The target is a VOC family protein from Alphaproteobacteria: MPQKAKTKAKKKSDERPPVAVGHVSLHVKDVPRASEFMQVLGLRPVFETPKFAVLELRGGTHLILNKSRKKITEGEVAPVDLMVDDVKIMREFCKKQKLKPSKITTGSVHSSFYVPGPDGWSIKITSSHATGLPV

The starting design is a minibinder of 73 residues: GELTLEEIEDRLYAYGDREAGDFADEYVWMRRNPGRVSDEARADFLRRFDAFVEQYSAQLDEVYARFDAEEAQ

Here is the predicted structure of the unmutated complex.
Amino acid sequence: MPQKAKTKAKKKSDERPPVAVGHVSLHVKDVPRASEFMQVLGLRPVFETPKFAVLELRGGTHLILNKSRKKITEGEVAPVDLMVDDVKIMREFCKKQKLKPSKITTGSVHSSFYVPGPDGWSIKITSSHATGLPV
Amino acid sequence: GELTLEEIEDRLYAYGDREAGDFADEYVWMRRNPGRVSDEARADFLRRFDAFVEQYSAQLDEVYARFDAEEAQ
């Protein structure tokens, strides 16, 4: 049931869902190289070993990179995408880092582009759903 | 029943994913709460983490060595 959050006292209540993503995973073949790629994009390293790495996303979500021999088809879109505040600024950054970002495609409410990522993954980078609000 | 190498690999992946996440959560908590963590607690964490890393790496190496042996036949 929605709160009676129409008063000023109710404006301080957090109306976000009560759950968040804690951990997401992406299997890769070369963990240190994949970790370096993610750090270039701004993820913060937590751990790194030859067999796994853990990096932090905004909001405290951890991305786990696990070593695997599972097949990755070149250009396959990764099951993890990245949300940024400004896709134009982020794309320009990716160009400066020589990551070869695709052109921005604009939908009705969101814009996105892709970067060739680790081990053949294609990483989607998309405009923020948060609209400047804290997450 | 007896697991295939692929099934063993999948279970190791799930195990590694869960453990790596749990260790990362504990580590981040300790970093954010330094006054609440004794030197003994930090040393205990490092021992447990190092043991996990060594054990997991060896298990993965063993599974992939078995894959390699099967491919050589």
């Amino acid at each position: 049931m929605p709160q009676k959050a129409k008063t000023k006292a109710k404006k301080k209540s957090d109306e976000r869902p009560p759950v968040a993503v804690g951990h997401v995973s992406l299997h890769v073949k070369d963990v240190p190289r994949a970790s370096e790629f993610m750090q270039v994009l701004g993820l913060r390293p937590v751990f790194e070993t030859p067999k796994f790495a853990v990096l932090e996303l905004r909001g405290g979500t951890h991305l786990i990179l696990n070593k695997s021999r599972k097949k990755i088809t070149e250009g396959e879109v990764a099951p993890v995408d990245l949300m940024v505040d400004d896709v134009k600024i982020m794309r320009e950054f990716c160009k400066k880092q020589k990551l070869k970002p695709s052109k921005i495609t604009t939908g009705s409410v969101h814009s996105s582009f892709y970067v060739p990522g680790p081990d053949g993954w294609s990483i989607k980078i998309t405009s923020s759903h948060a609209t400047g609000l804290p997450v | 029943g007896e697991l295939t190498l692929e099934e063993i690999e999948d279970r190791l992946y799930a195990y590694g994913d869960r453990e790596a996440g749990d260790f990362a959560d504990e580590y981040v908590w300790m970093r954010r709460n330094p006054g609440r963590v004794s030197d003994e607690a930090r040393a205990d964490f490092l021992r447990r983490f190092d043991a996990f890393v060594e054990q997991y790496s060896a298990q993965l190496d063993e599974v992939y060595a078995r894959f390699d042996a099967e491919e050589a036949q």

The site lies mostly across the target's beta strands. Val46, Phe47, Phe52 and Val54 form a hydrophobic patch, with the more polar His23, Ser25, His27, His62 and Asn66 alongside. Charges come from Glu56 and from the loop residues Lys51, Arg69 and Lys70.

The binder covers this surface with two helices. The first sets Ala20, Ala24 and Tyr27 against the hydrophobic patch and forms hydrogen bonds through Asp17 and Asp25. The second gathers aromatic rings around the target's two phenylalanines and pairs acidic side chains with its basic loops. All structures and outcomes here are computed, and none has been measured in an experiment. Each mutant is built on the running best, initially the starting design, and compared with it.

The first mutant puts arginine in place of Phe23, glutamine in place of Asp61 and tyrosine in place of Phe67, and its predicted binding is much weaker. Beforehand, binder Asp61 forms a salt bridge with target Lys51, while the two phenylalanines graze target Phe47 and Arg69. Glutamine would give up that charge pairing, but the mutant cannot be placed reliably on the target, and no single substitution can take the blame.

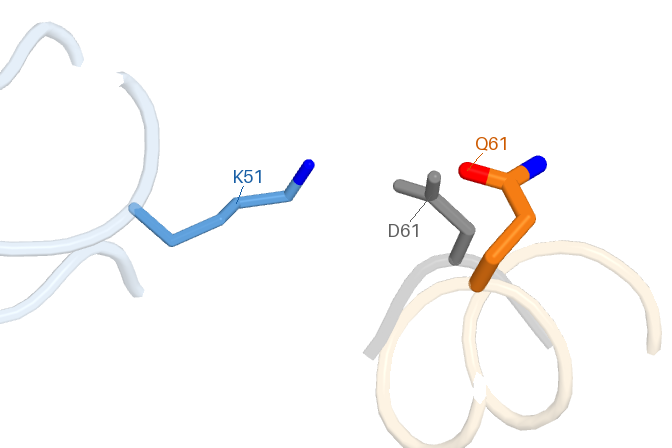
Glutamine (orange) in place of Asp61 (gray) near target Lys51 (blue), with the mutant laid onto the earlier design's pose. Each close-up shows one of several predicted models, with close polar atoms joined by dashes; the text counts only contacts that most of the models share.

Arginine in place of Phe23, on its own, comes out behind in the prediction. Like the ring it replaces, it only brushes target Phe47. Hydrogen bonds appear elsewhere, but binder Tyr27 loses its packing against Phe47, suggesting that a residue at the edge of an interface can matter by supporting its neighbors.

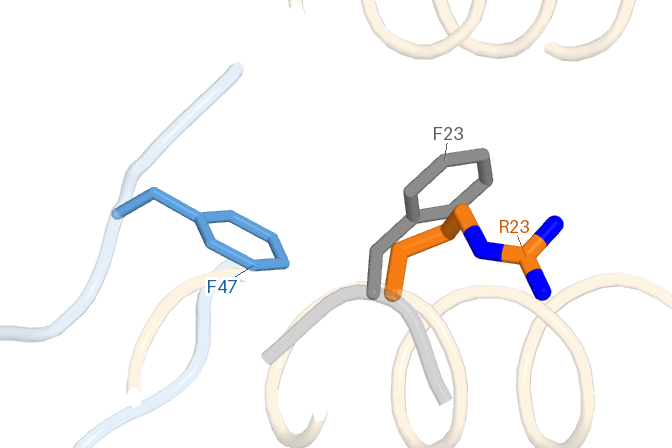
Arginine in place of Phe23, beside target Phe47.

Histidine in place of Ala24 is predicted to be strongly deleterious. The alanine's methyl group rests against target Phe47 and Val54, and with histidine there is no dependable bound arrangement. A larger, polar ring probably cannot fit this close hydrophobic contact.

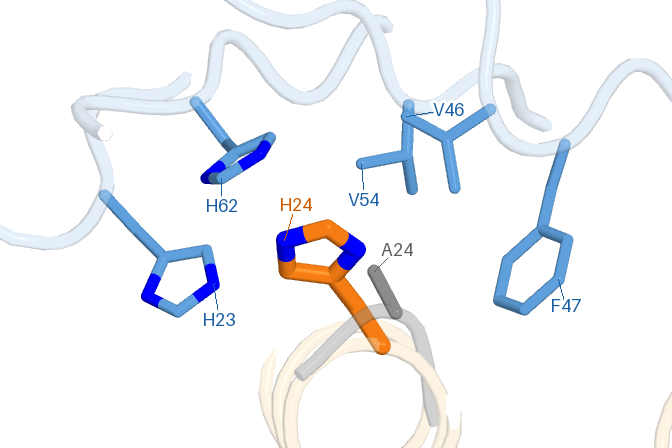
Histidine in place of Ala24, among target His23, Val46, Phe47, Val54 and His62.

With histidine in place of Phe49, predicted binding is far weaker. The original ring lies against target Phe47 and Phe52, while the mutant's position is too uncertain to assign contacts. Histidine is aromatic too, but it is smaller and more polar, which likely makes it a poor partner for two greasy rings.

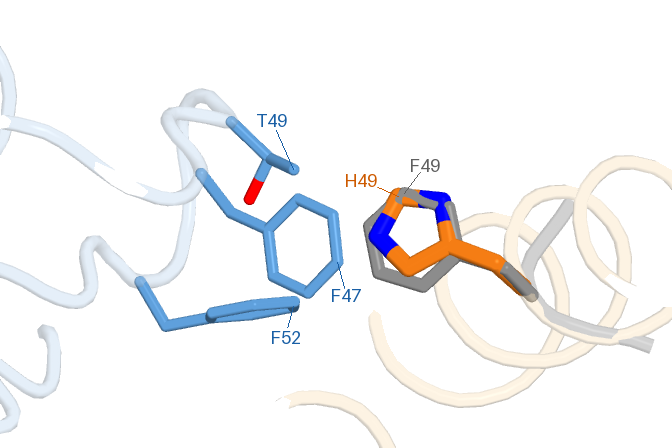
Histidine in place of Phe49, laid onto the earlier design's pose near target Phe47, Thr49 and Phe52.

Arginine in place of Tyr27 is predicted to be neutral. It keeps the tyrosine's packing against target Val46 and Phe47 and adds a hydrogen bond to the Val46 backbone. Its long side chain seems able to stand in for the ring, but with no net gain the tyrosine stays.

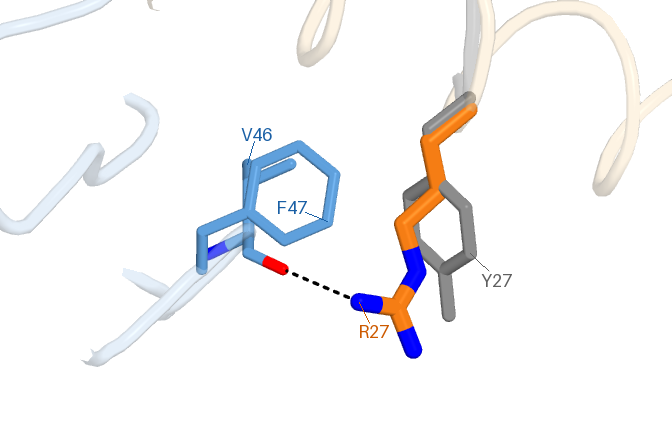
Arginine in place of Tyr27, next to target Val46 and Phe47.

A mutant with phenylalanine in place of Gly21, leucine in place of Ala24 and alanine in place of Tyr64 comes out far behind in the prediction. In the running best, the Gly21 backbone hydrogen bonds to target His23, Ala24 sits on the hydrophobic patch, and Tyr64 engages target Arg69. The mutant yields no trustworthy complex. Added bulk may hold the first helix off the strands, though losing the tyrosine ring could also contribute.

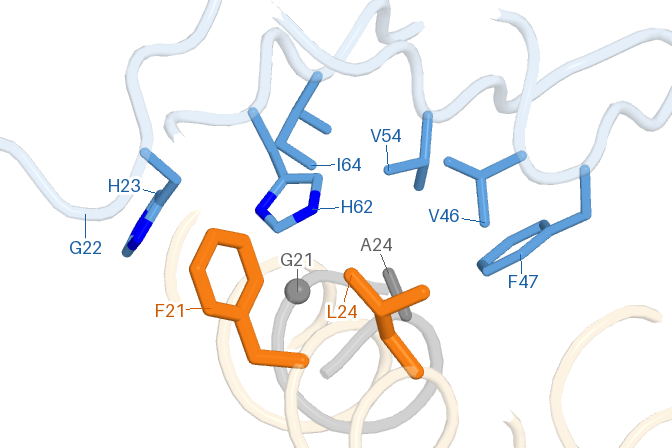
Leucine in place of Ala24 and phenylalanine in place of Gly21, with target residues including His23, Phe47, Val54 and His62.

Valine in place of Phe67 is predicted to be beneficial. The phenylalanine hardly reaches target Arg69, and the valine makes no lasting contact, but binder Tyr13 and Tyr56 both gain hydrogen bonds to target Asn66. The benefit may therefore be indirect, with the smaller side chain letting the helices settle differently. This mutant becomes the running best.

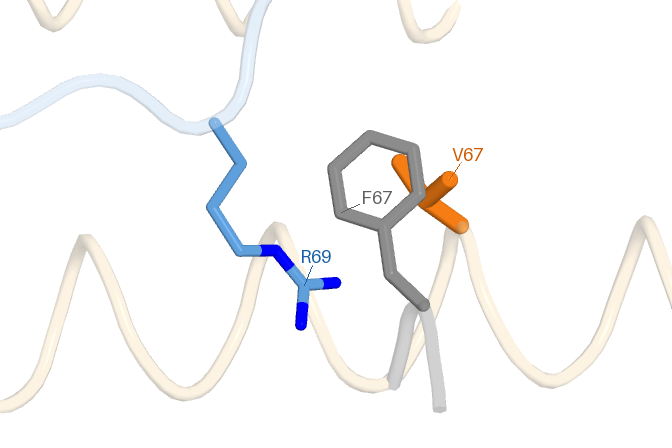
Valine in place of Phe67, near target Arg69.

Lysine in place of Tyr27 weakens predicted binding. It retains the packing against target Val46 and Phe47 and bonds to the Val46 backbone, just as arginine does, so the local contacts do not explain the difference. Farther away, binder Tyr64 shifts its hydrogen bond from the backbone of target Arg69 to that of Lys67.

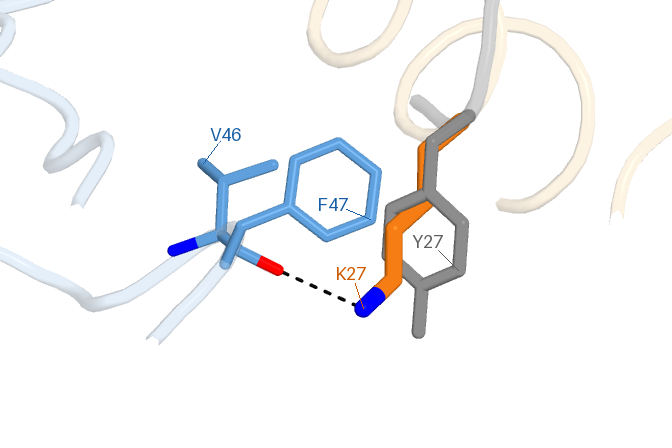
Lysine in place of Tyr27, next to target Val46 and Phe47.

Together, aspartate in place of Glu6, isoleucine in place of Phe23 and alanine in place of Arg36 are predicted to be deleterious. Position 6 loses a faint contact with target Lys70, and position 36, in the binder's loop, has no stable partner on the target either way. Isoleucine packs against target Phe47, as Phe23 does in the running best, but binder Phe49 loses contact with target Phe52. That loosening may account for the decline.

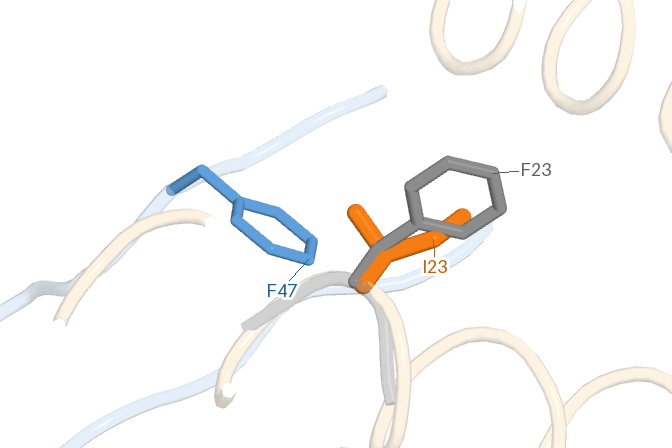
Isoleucine in place of Phe23, beside target Phe47.

Tyrosine in place of Trp29 leaves predicted binding essentially unchanged. Neither ring on this part of the first helix keeps contact with the target, so the interface has little to gain or lose. The tryptophan is retained.

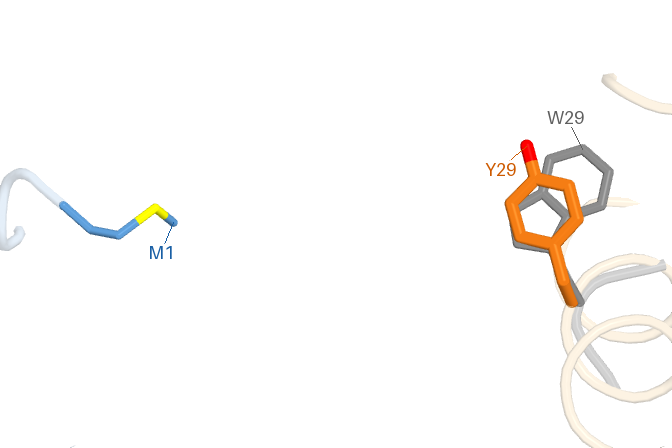
Tyrosine in place of Trp29, shown with target Met1.

The next mutant carries tyrosine in place of Glu6 and tryptophan in place of both Phe49 and Ser57, and it comes out level in the prediction. Binder Trp49 covers target Phe47, Thr49 and Phe52 as before, Trp57 reaches target Lys67 as well as Lys51, and Tyr6 finds no steady partner. Losses elsewhere include the salt bridge from binder Arg32 to target Glu56. The changes may cancel, and none is carried forward.

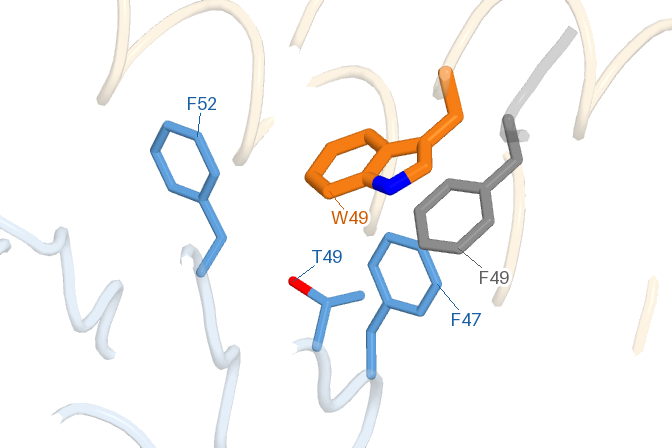
Tryptophan in place of Phe49, with target Phe47, Thr49 and Phe52.

Isoleucine in place of Phe23, this time alone, makes predicted binding much weaker. Contact with target Phe47 survives, but binder Phe49 again parts from target Phe52, which ties that loss to the isoleucine. A branched side chain may support the aromatic cluster less well than a flat ring. The contacts do not reveal why the penalty is milder alongside the substitutions at positions 6 and 36.

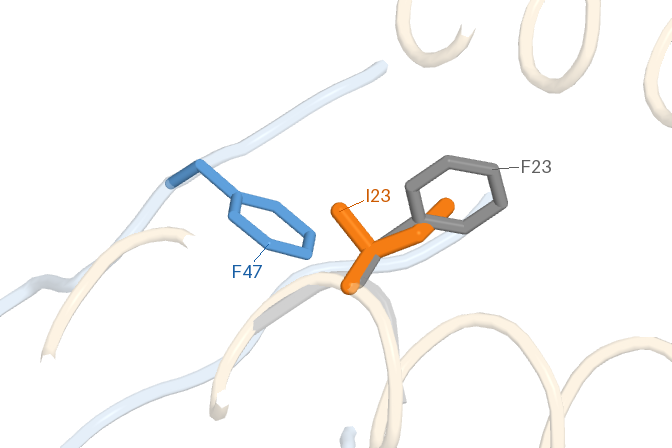
Isoleucine in place of Phe23, shown against target Phe47.

Leucine in place of Ala20 falls far behind in the prediction. Alanine touches target Phe52, whereas leucine also reaches Phe47 and Ile64. Meanwhile, binder Leu60 leaves target Lys51, and binder Tyr13 trades its hydrogen bond with target Asn66 for one with the Arg69 backbone. The larger side chain probably acts as a wedge, adding local contact while disturbing the wider fit.

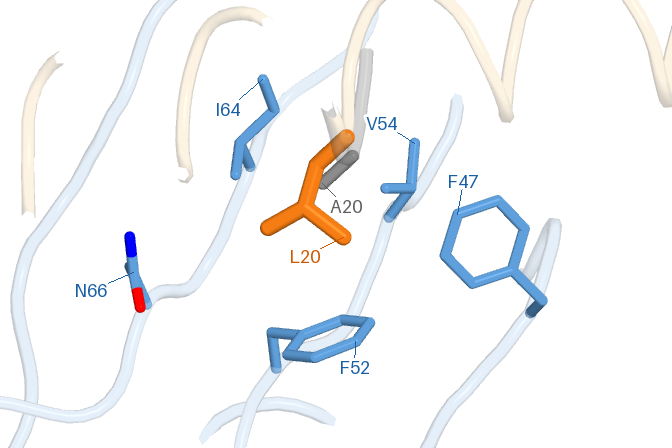
Leucine in place of Ala20, among target Phe47, Phe52, Val54, Ile64 and Asn66.

Predicted binding is stronger with tyrosine in place of Phe49. The ring stays against target Phe47 and Phe52, though it no longer touches Thr49. Along the same helix, binder Ser57 gains a hydrogen bond to target Lys51, and binder Tyr64 and Val67 gain packing against target Lys67 and Arg69, respectively. The new hydroxyl has no evident bonding partner on the target, so a small shift of the helix may be responsible. Tyr49 joins Val67 in the running best.

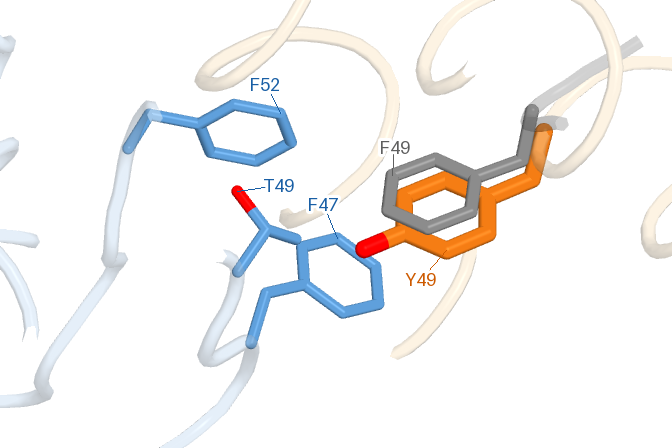
Tyrosine in place of Phe49, with target Phe47, Thr49 and Phe52.

A mutant with leucine in place of Tyr13, glutamine in place of Leu46 and phenylalanine in place of Tyr64 comes out ahead in the prediction. Leu13 keeps the packing against target His27 and Ser68 and exchanges packing against Asn66 for a backbone hydrogen bond. Phe64 preserves the contacts with target Lys67, Ser68 and Arg69, while position 46 remains off the interface.

Elsewhere, binder Glu9 gains hydrogen bonds to target Ser68 and the Arg69 backbone, and binder Asp10 forms a salt bridge with target Lys70. These may outweigh the losses, among them a salt bridge from binder Glu71 to target Arg69. The credit cannot be divided among the three substitutions, and all pass into the running best.

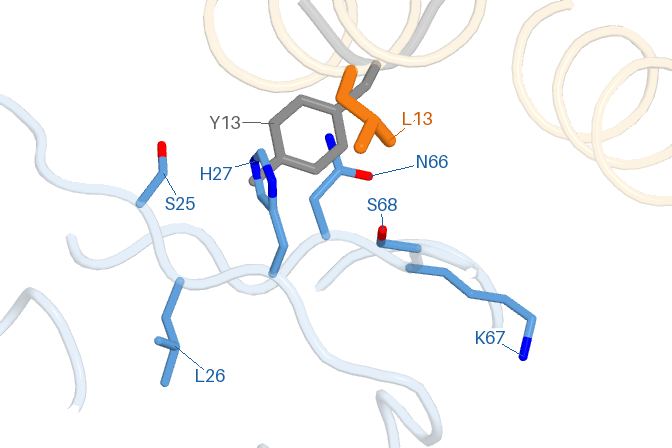
Leucine in place of Tyr13, with target residues including His27, Asn66 and Ser68.

Phenylalanine in place of Ala24 is predicted to be highly deleterious. The ring keeps contact with target Val54 and reaches Val46, Glu56 and His62, but loses Phe47. Despite a new salt bridge from binder Arg31 to target Glu56, the first helix seems to be levered out of position: its Leu13 loses contacts with target His27 and Asn66, and its Asp17 no longer bonds to His27. As with histidine here, size is the likely problem.

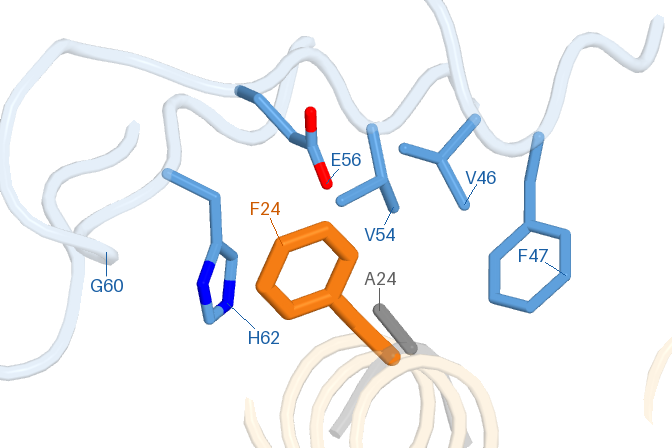
Phenylalanine in place of Ala24, with target residues including Val46, Phe47, Val54, Glu56 and His62.

Putting phenylalanine back in place of Tyr49 is predicted to be neutral. Both rings lie against target Phe47 and Phe52, although binder Val28 loses contact with target Val46. Tyrosine's earlier advantage may thus depend on the surrounding sequence. The running best keeps Tyr49.

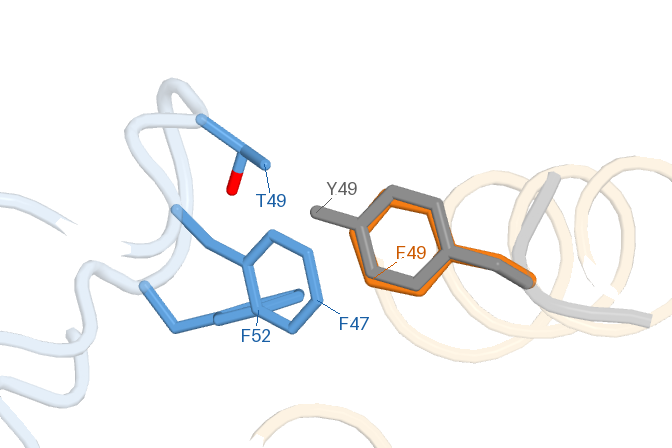
Phenylalanine in place of Tyr49, with target Phe47, Thr49 and Phe52.

The best design overall carries Leu13, Gln46, Tyr49, Phe64 and Val67, and its predicted binding is far stronger than that of the start, with a confidently modelled interface. Its sequence is: GELTLEEIEDRLLAYGDREAGDFADEYVWMRRNPGRVSDEARADFQRRYDAFVEQYSAQLDEVFARVDAEEAQ

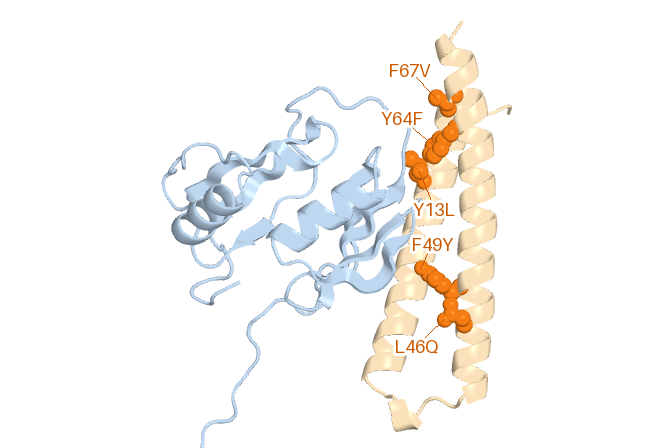
The whole final complex, with the target in pale blue, the binder in pale orange and the side chains that differ from the start as orange spheres.

Against this target, the predictions favor a binder with small residues where its first helix meets the strands and aromatic rings around them. That means alanine at positions 20 and 24, and probably glycine at 21, although that position is changed only in combination. Around target Phe47 and Phe52, they favor phenylalanine at binder position 23 and tyrosine or phenylalanine at 49. Position 27 accepts tyrosine or arginine, and valine is preferred to phenylalanine at 67.

Polar contacts frame this center in the best model. Binder Asp17 bonds to target Ser25, His27 and Asn66, and binder Asp25 to target His23 and His62. The binder's Asp10, Asp61 and Asp68 pair with the target's Lys70, Lys51 and Arg69, respectively, and its Arg32 with target Glu56. Near the target's Ser68, binder Leu13 and Phe64 supply hydrophobic packing and are favored as a set with Gln46.

The predictions argue against bulk at binder positions 20 and 24, histidine at 49, arginine or isoleucine at 23, and lysine at 27. They favor side chains that let both helices stay seated, even when a larger one would touch more of the target.